# Minibinder side chains at a proline-rich site on uL11

A loop proline, surrounded by side chains from two binder helices, marked the site on the target, large ribosomal subunit protein uL11 from Xanthobacter autotrophicus. The binder was a 67-residue minibinder, and each mutant was made from the current lead, the best design up to that point. All structures and changes in binding described here were predicted, not measured.

Target sequence: MAKKITGYVKLQVPAGSANPAPPIGPALGQRGLNIMEFCKAFNAQTAQLEKGMPIPVVITAYQDRSFTFELKTPPVSYFLKKAAGLETKKKPGSGSKTPGKGTFVGKVTRAQLSEIAEKKMKDLNCETVEAAVQMIEGSARSMGLQVQG

Starting binder: MSEELKREIAYFEEAKKEFKGEKRKFVENMIQFMKEMPNIPVLLNPEIMKEQIQNLKDYLEEMKEEQ

Folding the sequences together gives this model.
Amino acid sequence: MAKKITGYVKLQVPAGSANPAPPIGPALGQRGLNIMEFCKAFNAQTAQLEKGMPIPVVITAYQDRSFTFELKTPPVSYFLKKAAGLETKKKPGSGSKTPGKGTFVGKVTRAQLSEIAEKKMKDLNCETVEAAVQMIEGSARSMGLQVQG
Amino acid sequence: MSEELKREIAYFEEAKKEFKGEKRKFVENMIQFMKEMPNIPVLLNPEIMKEQIQNLKDYLEEMKEEQ
């Protein structure tokens, strides 16, 4: 017998690090959901992932205040930043990095774009990998990344 | 803030002293959530608030046993 859905909660939760802090606690609390049950289950399911990886989660709330949740793939910008090595995000003085045109903040290869596209195909409403790669390439260029390959 | 909620927060504040690092930060986050409960209309229902606090306590006790 299917339970009646009363709502959805959409969050980004760091892998292995779910806790009652905002936004998780208040978001689930507003629906009377068991916050610690979510934190325990999410942390268990993400224990094998890189700690702190931003995981989009869709939590389905039911009329008896039970819930289920589905994990999504991280945003494209996260994968592009890792591929380009931009996790080292500090630069000395932010105002002088544009000495000329064509300056990039990092580099990615087309092979890396294809890998990211395959990971994201499940979450994208794209019919082909080429369409997904073009979208991801556009995102990379918008972030200031040079596409090589 | 109710006297019951104040006493529960004080209990968690004392328990926090027994933890370090990530576990201590987790307890701090539990305390912060309890302080925000009065601002959440569903949690103004005393039965629902008690359920949430008990769920936090159960996990706190699990954390103590793991040390």

## 1. V42R

Binder loop residue V42 rested against target Q30. With V42R, predicted binding improved over the starting design, and the mutant became the current lead. R42 touched target Q30 and R31, while binder L43 gained contact with target G29 and binder Q52 with target I35. The added packing may have outweighed the like charge of nearby target R65.

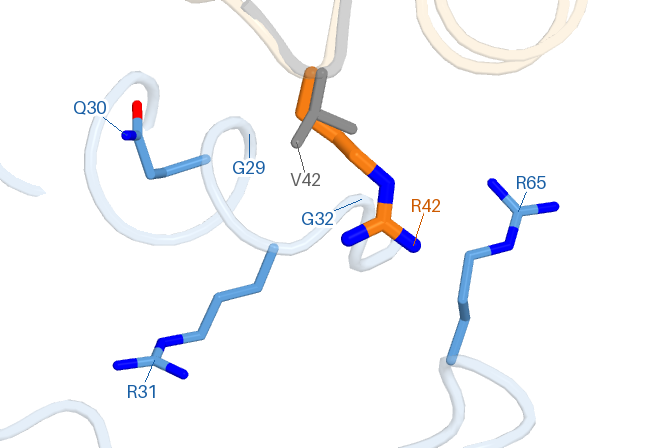
V42R with target G29, Q30, R31, G32 and R65, showing the old side chain in gray, the new one in orange and target residues in blue. Only one of the repeated predictions is pictured each time, with dashes for its possible hydrogen bonds; the description keeps to bonds found in a majority of the models.

## 2. I40V

In the same binder loop, I40 lay against target P26 and Q30. Relative to the current lead, I40V was predicted to bind far worse. No reliable pose emerged, but valine, one carbon smaller, may have fallen short of this patch.

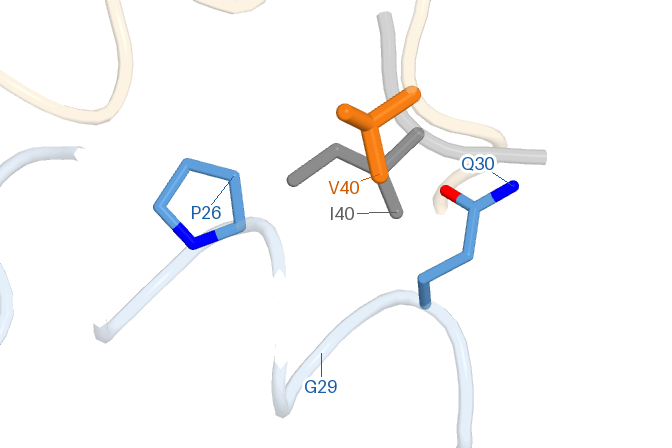
I40V overlaid on the earlier pose, with target P26, G29 and Q30.

## 3. F33G

F33, in binder helix 2, covered target P20, G25 and I35. F33G yielded a binder modelled to grip far less firmly than the current lead. Its placement was uncertain. Glycine presumably left this nonpolar surface uncovered and may have loosened the helix.

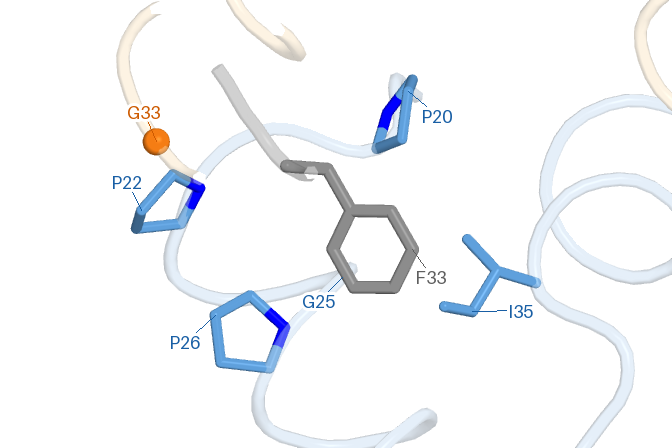
F33G overlaid on the earlier pose, with target P20, P22, G25, P26 and I35.

## 4. F33Q/Q52Y

F33 was replaced along with helix 3 residue Q52, which hydrogen-bonded to the target's L33 backbone and touched its I35. The pair was expected to make binding much weaker. The binder sat differently: Q33 only grazed target A21 and P22, while Y52 bonded to the target's P20 backbone and covered its P20, G25, P26 and I35. Tyrosine apparently took over the patch that polar glutamine had vacated.

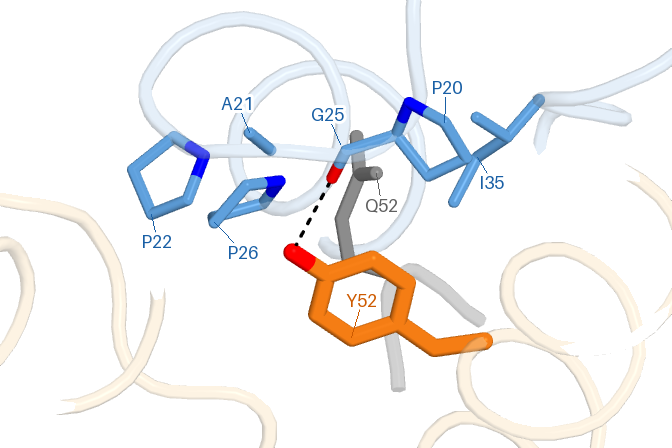
Q52Y, with the old binder overlaid on the new pose, beside target P20, A21, P22, G25, P26 and I35.

## 5. F33M/N55H

F33 still covered target P20, G25 and I35, and helix 3 residue N55 hydrogen-bonded to target N34. For F33M/N55H, the computed verdict was favorable, and both replacements were carried forward.

M33 retained the ring's contacts and added target P26. H55 kept the hydrogen bond and reached target M36, which binder M30 no longer touched. Flexible methionine may have followed the prolines' contours better, and histidine offered a ring for packing, but neither was tested alone.

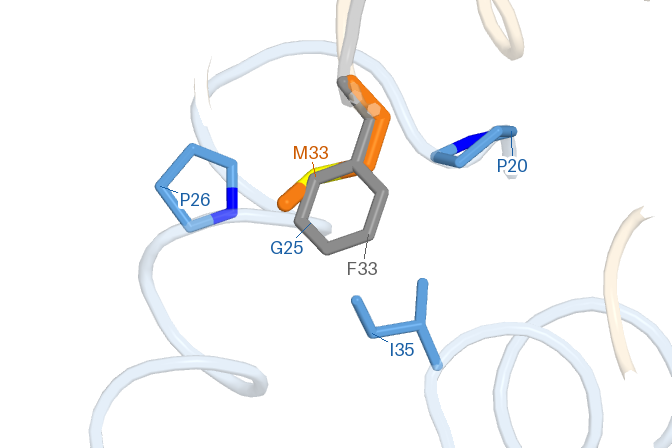
F33M with target P20, G25, P26 and I35.

## 6. N29A

N29, in helix 2, hydrogen-bonded to target N19 and packed along target N19, P20 and A21. With N29A, predicted binding deteriorated sharply versus the current lead. No dependable pose was found. Alanine was perhaps too small to support this target loop.

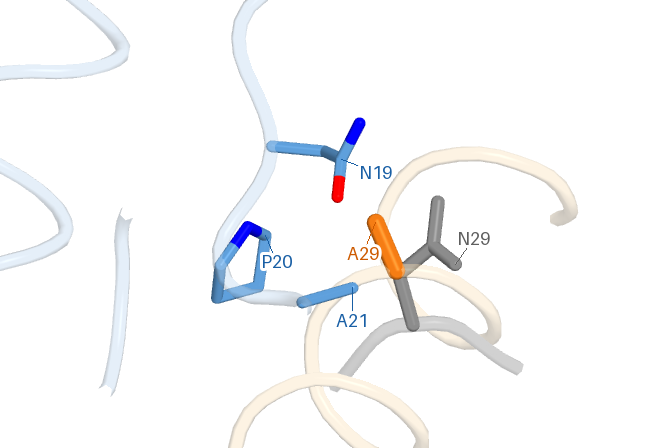
N29A overlaid on the earlier pose, with target N19, P20 and A21.

## 7. R42K/L43F

Binder R42 touched target Q30 and R31 and by now hydrogen-bonded to the latter's backbone, while its neighbor L43 met target G29. Relative to the current lead, R42K/L43F was computed to bind far worse. The complex was poorly defined, so either the loss of arginine's branched tip or crowding by phenylalanine could have been responsible.

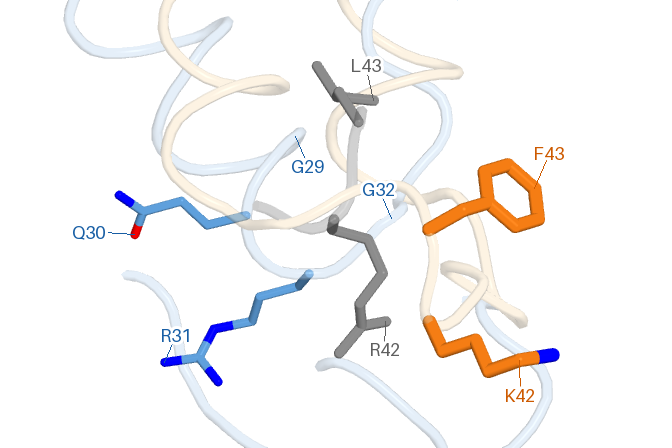
R42K/L43F overlaid on the earlier pose, with target G29, Q30, R31 and G32.

## 8. I40V

I40, still against target P26 and Q30, was shortened again, now in the lead carrying M33 and H55. The resulting binder was predicted to grip far less firmly. V40 hardly reached target Q30. Binder E36 picked up target P22, but the backbone bonds from R42 to target R31 and from Q52 to target I35 disappeared, as did H55's contact with target M36. Isoleucine may therefore have helped seat the wider interface.

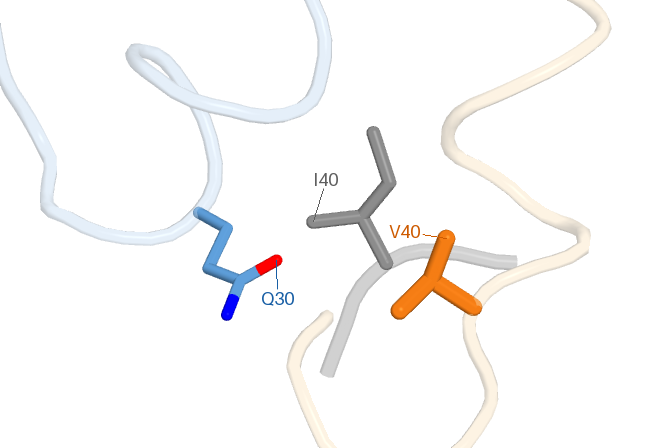
I40V, with the old binder overlaid on the new pose, beside target Q30.

## 9. M30F/L56M

M30 in helix 2 touched target P20, and L56 in helix 3 touched target P20 and M36. There was reason to expect that M30F/L56M made binding much weaker. The mutant could not be placed reliably. A rigid ring might have crowded target P20, although the two replacements were not separated.

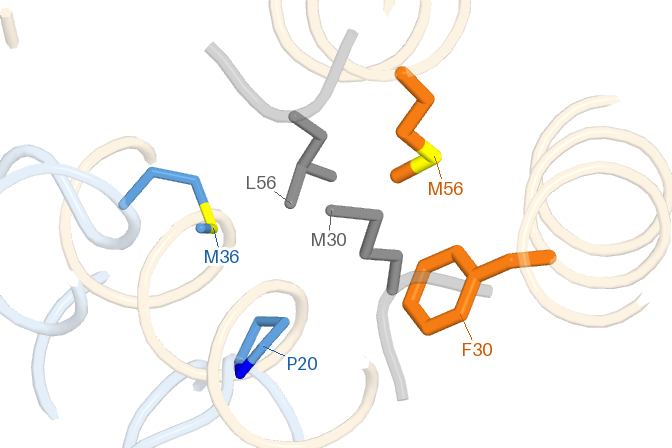
M30F/L56M overlaid on the earlier pose, with target P20 and M36.

## 10. I40L/H55Y

I40 contacted target P26 and Q30, while H55 bonded to target N34 and touched target M36. The predicted verdict on I40L/H55Y was strongly unfavorable. Without a trustworthy pose, leucine's different branching and tyrosine's bulk both remained possible causes.

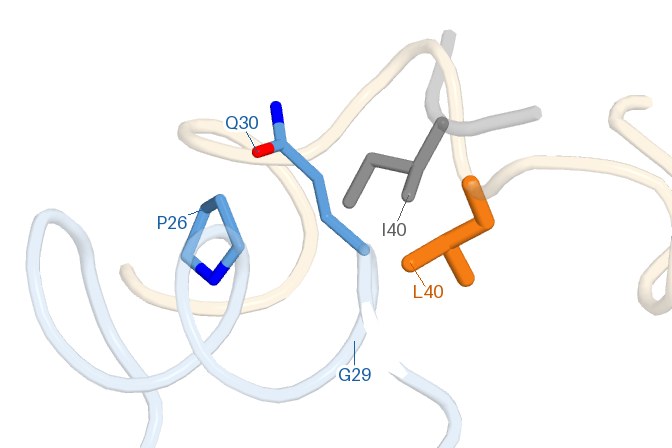
I40L overlaid on the earlier pose, with target P26, G29 and Q30.

## 11. F26M

F26, in helix 2, spanned target N19, P20 and M36. Between F26M and the current lead, the predicted advantage went to the lead. M26 touched only target N19 and P20. Hydrogen bonds were also lost from binder N29 to target N19, and from binder R42 and Q52 to the backbones of target R31 and I35, respectively. In this setting, the ring may have steadied the binder's position.

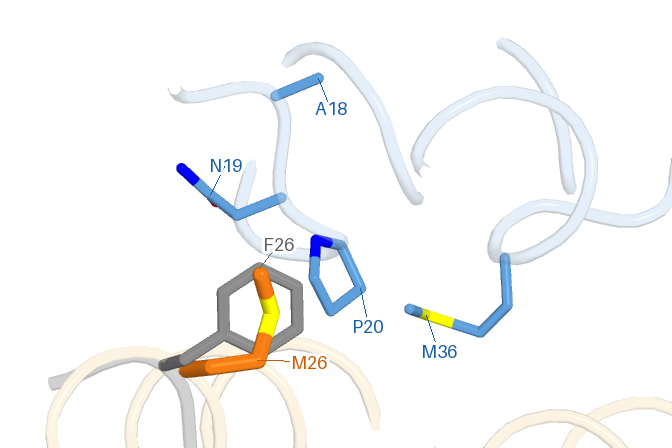
F26M with target A18, N19, P20 and M36.

## 12. Q32R

Helix 2 residue Q32 leaned on target P22. With Q32R, modelled binding fell far below that of the current lead. No convincing pose resulted, though a long, charged side chain may have been a poor match for the proline-rich loop.

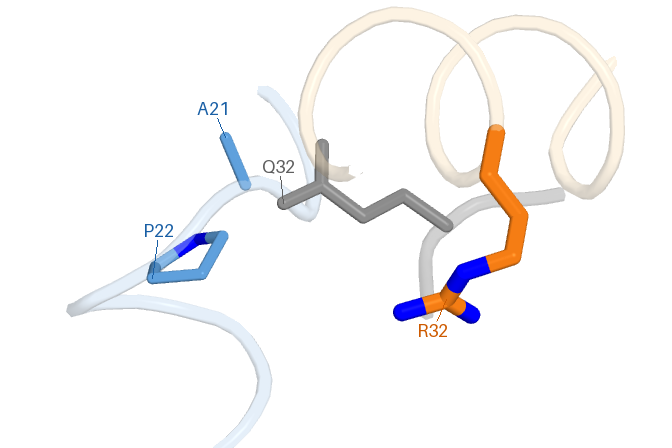
Q32R with target A21 and P22.

## 13. F26M/M34L/L44R

F26 touched target N19, P20 and M36, whereas binder M34 in helix 2 and L44 in the loop made no consistent target contact. Relative to the current lead, this mutant was predicted to bind worse.

M26 again missed target M36, and L34 and R44 found no lasting partners. Binder M30 gained target M36 and Q32 gained target A21, but N29 lost its hydrogen bond and R42 let go of target R31. The two added replacements apparently did not make up for the missing ring.

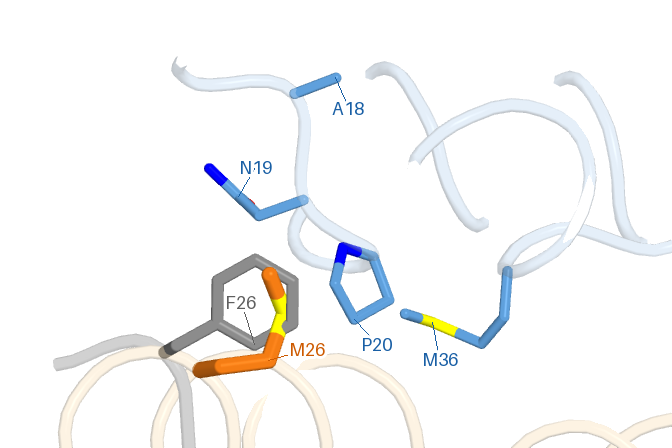
F26M with target A18, N19, P20 and M36.

## 14. Q32N/R42M/Q52V

Q32 touched target P22, R42 bonded to the backbone of target R31, and Q52 to that of target L33 and I35. Replacing all three yielded a binder expected to grip far less firmly than the current lead. Its pose was unresolved. Methionine and valine side chains cannot donate those hydrogen bonds, which plausibly contributed.

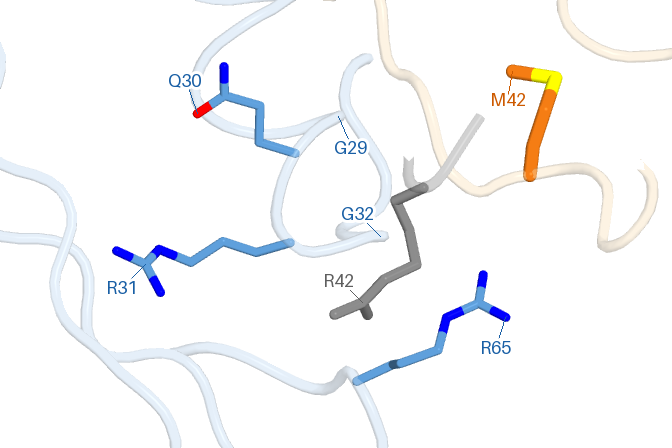
R42M overlaid on the earlier pose, with target G29, Q30, R31, G32 and R65.

## 15. I48E/L56R/Y59E

Along helix 3, I48 met target R65, L56 met target P20 and M36, and Y59 met target M36 and K40. I48E/L56R/Y59E was expected to weaken binding greatly. No clear pose emerged. Placing charges around nonpolar target M36 probably cost more than any attraction to target K40 or R65 returned.

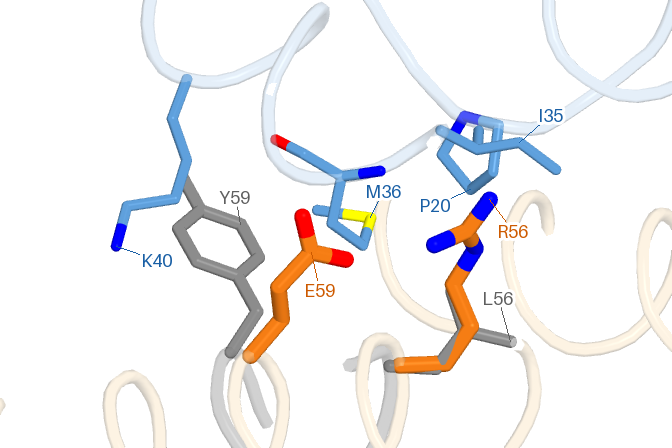
L56R/Y59E overlaid on the earlier pose, with target P20, I35, M36 and K40.

## 16. F26M/I48M/L56M

F26 touched target N19, P20 and M36, I48 touched target R65, and L56 touched target P20 and M36. For F26M/I48M/L56M, the computed verdict was favorable, and this mutant became the current lead.

M26 kept target N19 and P20, M48 kept target R65, and M56 kept only target M36. Binder M30, Q32 and E36 gained target M36, A21 and P22, respectively, while N29 and R42 lost their hydrogen bonds. Similar shifts accompanied the poorer mutant 13, so contacts did not explain the gain. Since F26M alone fared worse, its effect may have depended on the other methionines.

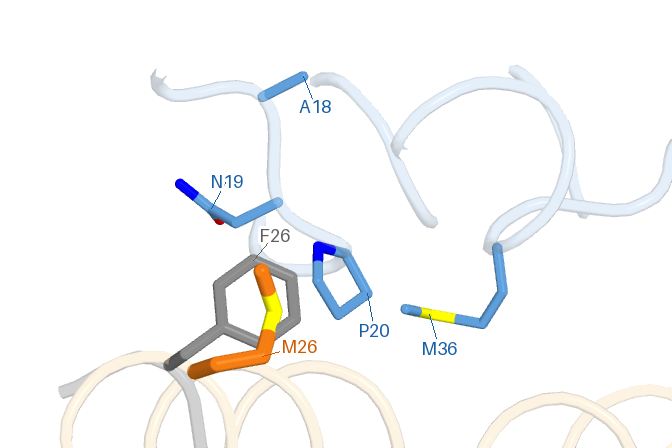
F26M with target A18, N19, P20 and M36.

## The final design and the target's preferences

Mutant 16 was the best overall. It carried F26M/F33M/V42R/I48M/N55H/L56M and was predicted to bind far better than the starting design, with a confidently modelled interface.

Final binder: MSEELKREIAYFEEAKKEFKGEKRKMVENMIQMMKEMPNIPRLLNPEMMKEQIQHMKDYLEEMKEEQ

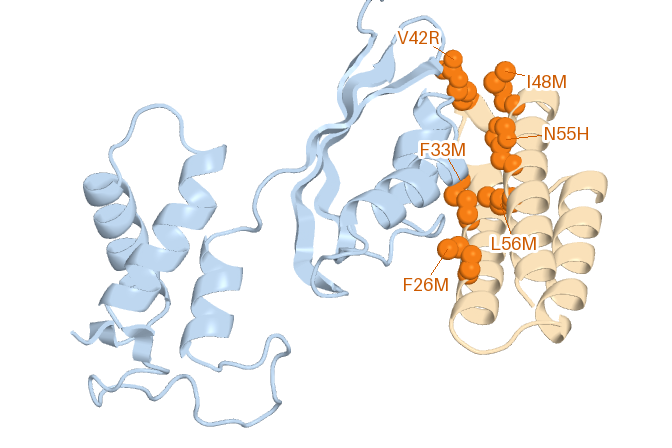
The final complex, with the target in pale blue, the binder in pale orange and side chains that differ from the start as orange spheres.

The predictions favored nonpolar side chains at binder positions 26, 30, 33 and 56 around target P20, I35 and M36, all finally methionine, with N29 and Q32 lining the proline loop. In the binder loop, they favored isoleucine at 40 against target P26 and Q30, and arginine at 42 along target Q30 to G32. Binder Q52 hydrogen-bonded to the target backbone, H55 bonded to target N34, and Y59 covered target M36 and K40. Binder E22, E51 and E62, never varied, formed salt bridges with target K51, R65 and K40, respectively.

The predictions argued against the smaller side chains of N29A, F33G and I40V, against arginine at 32, and against F26M on its own. On the less direct evidence of combined replacements, they also disfavored charges at 56 and 59, a ring at 30, and the loss of hydrogen-bond donors at 42 and 52.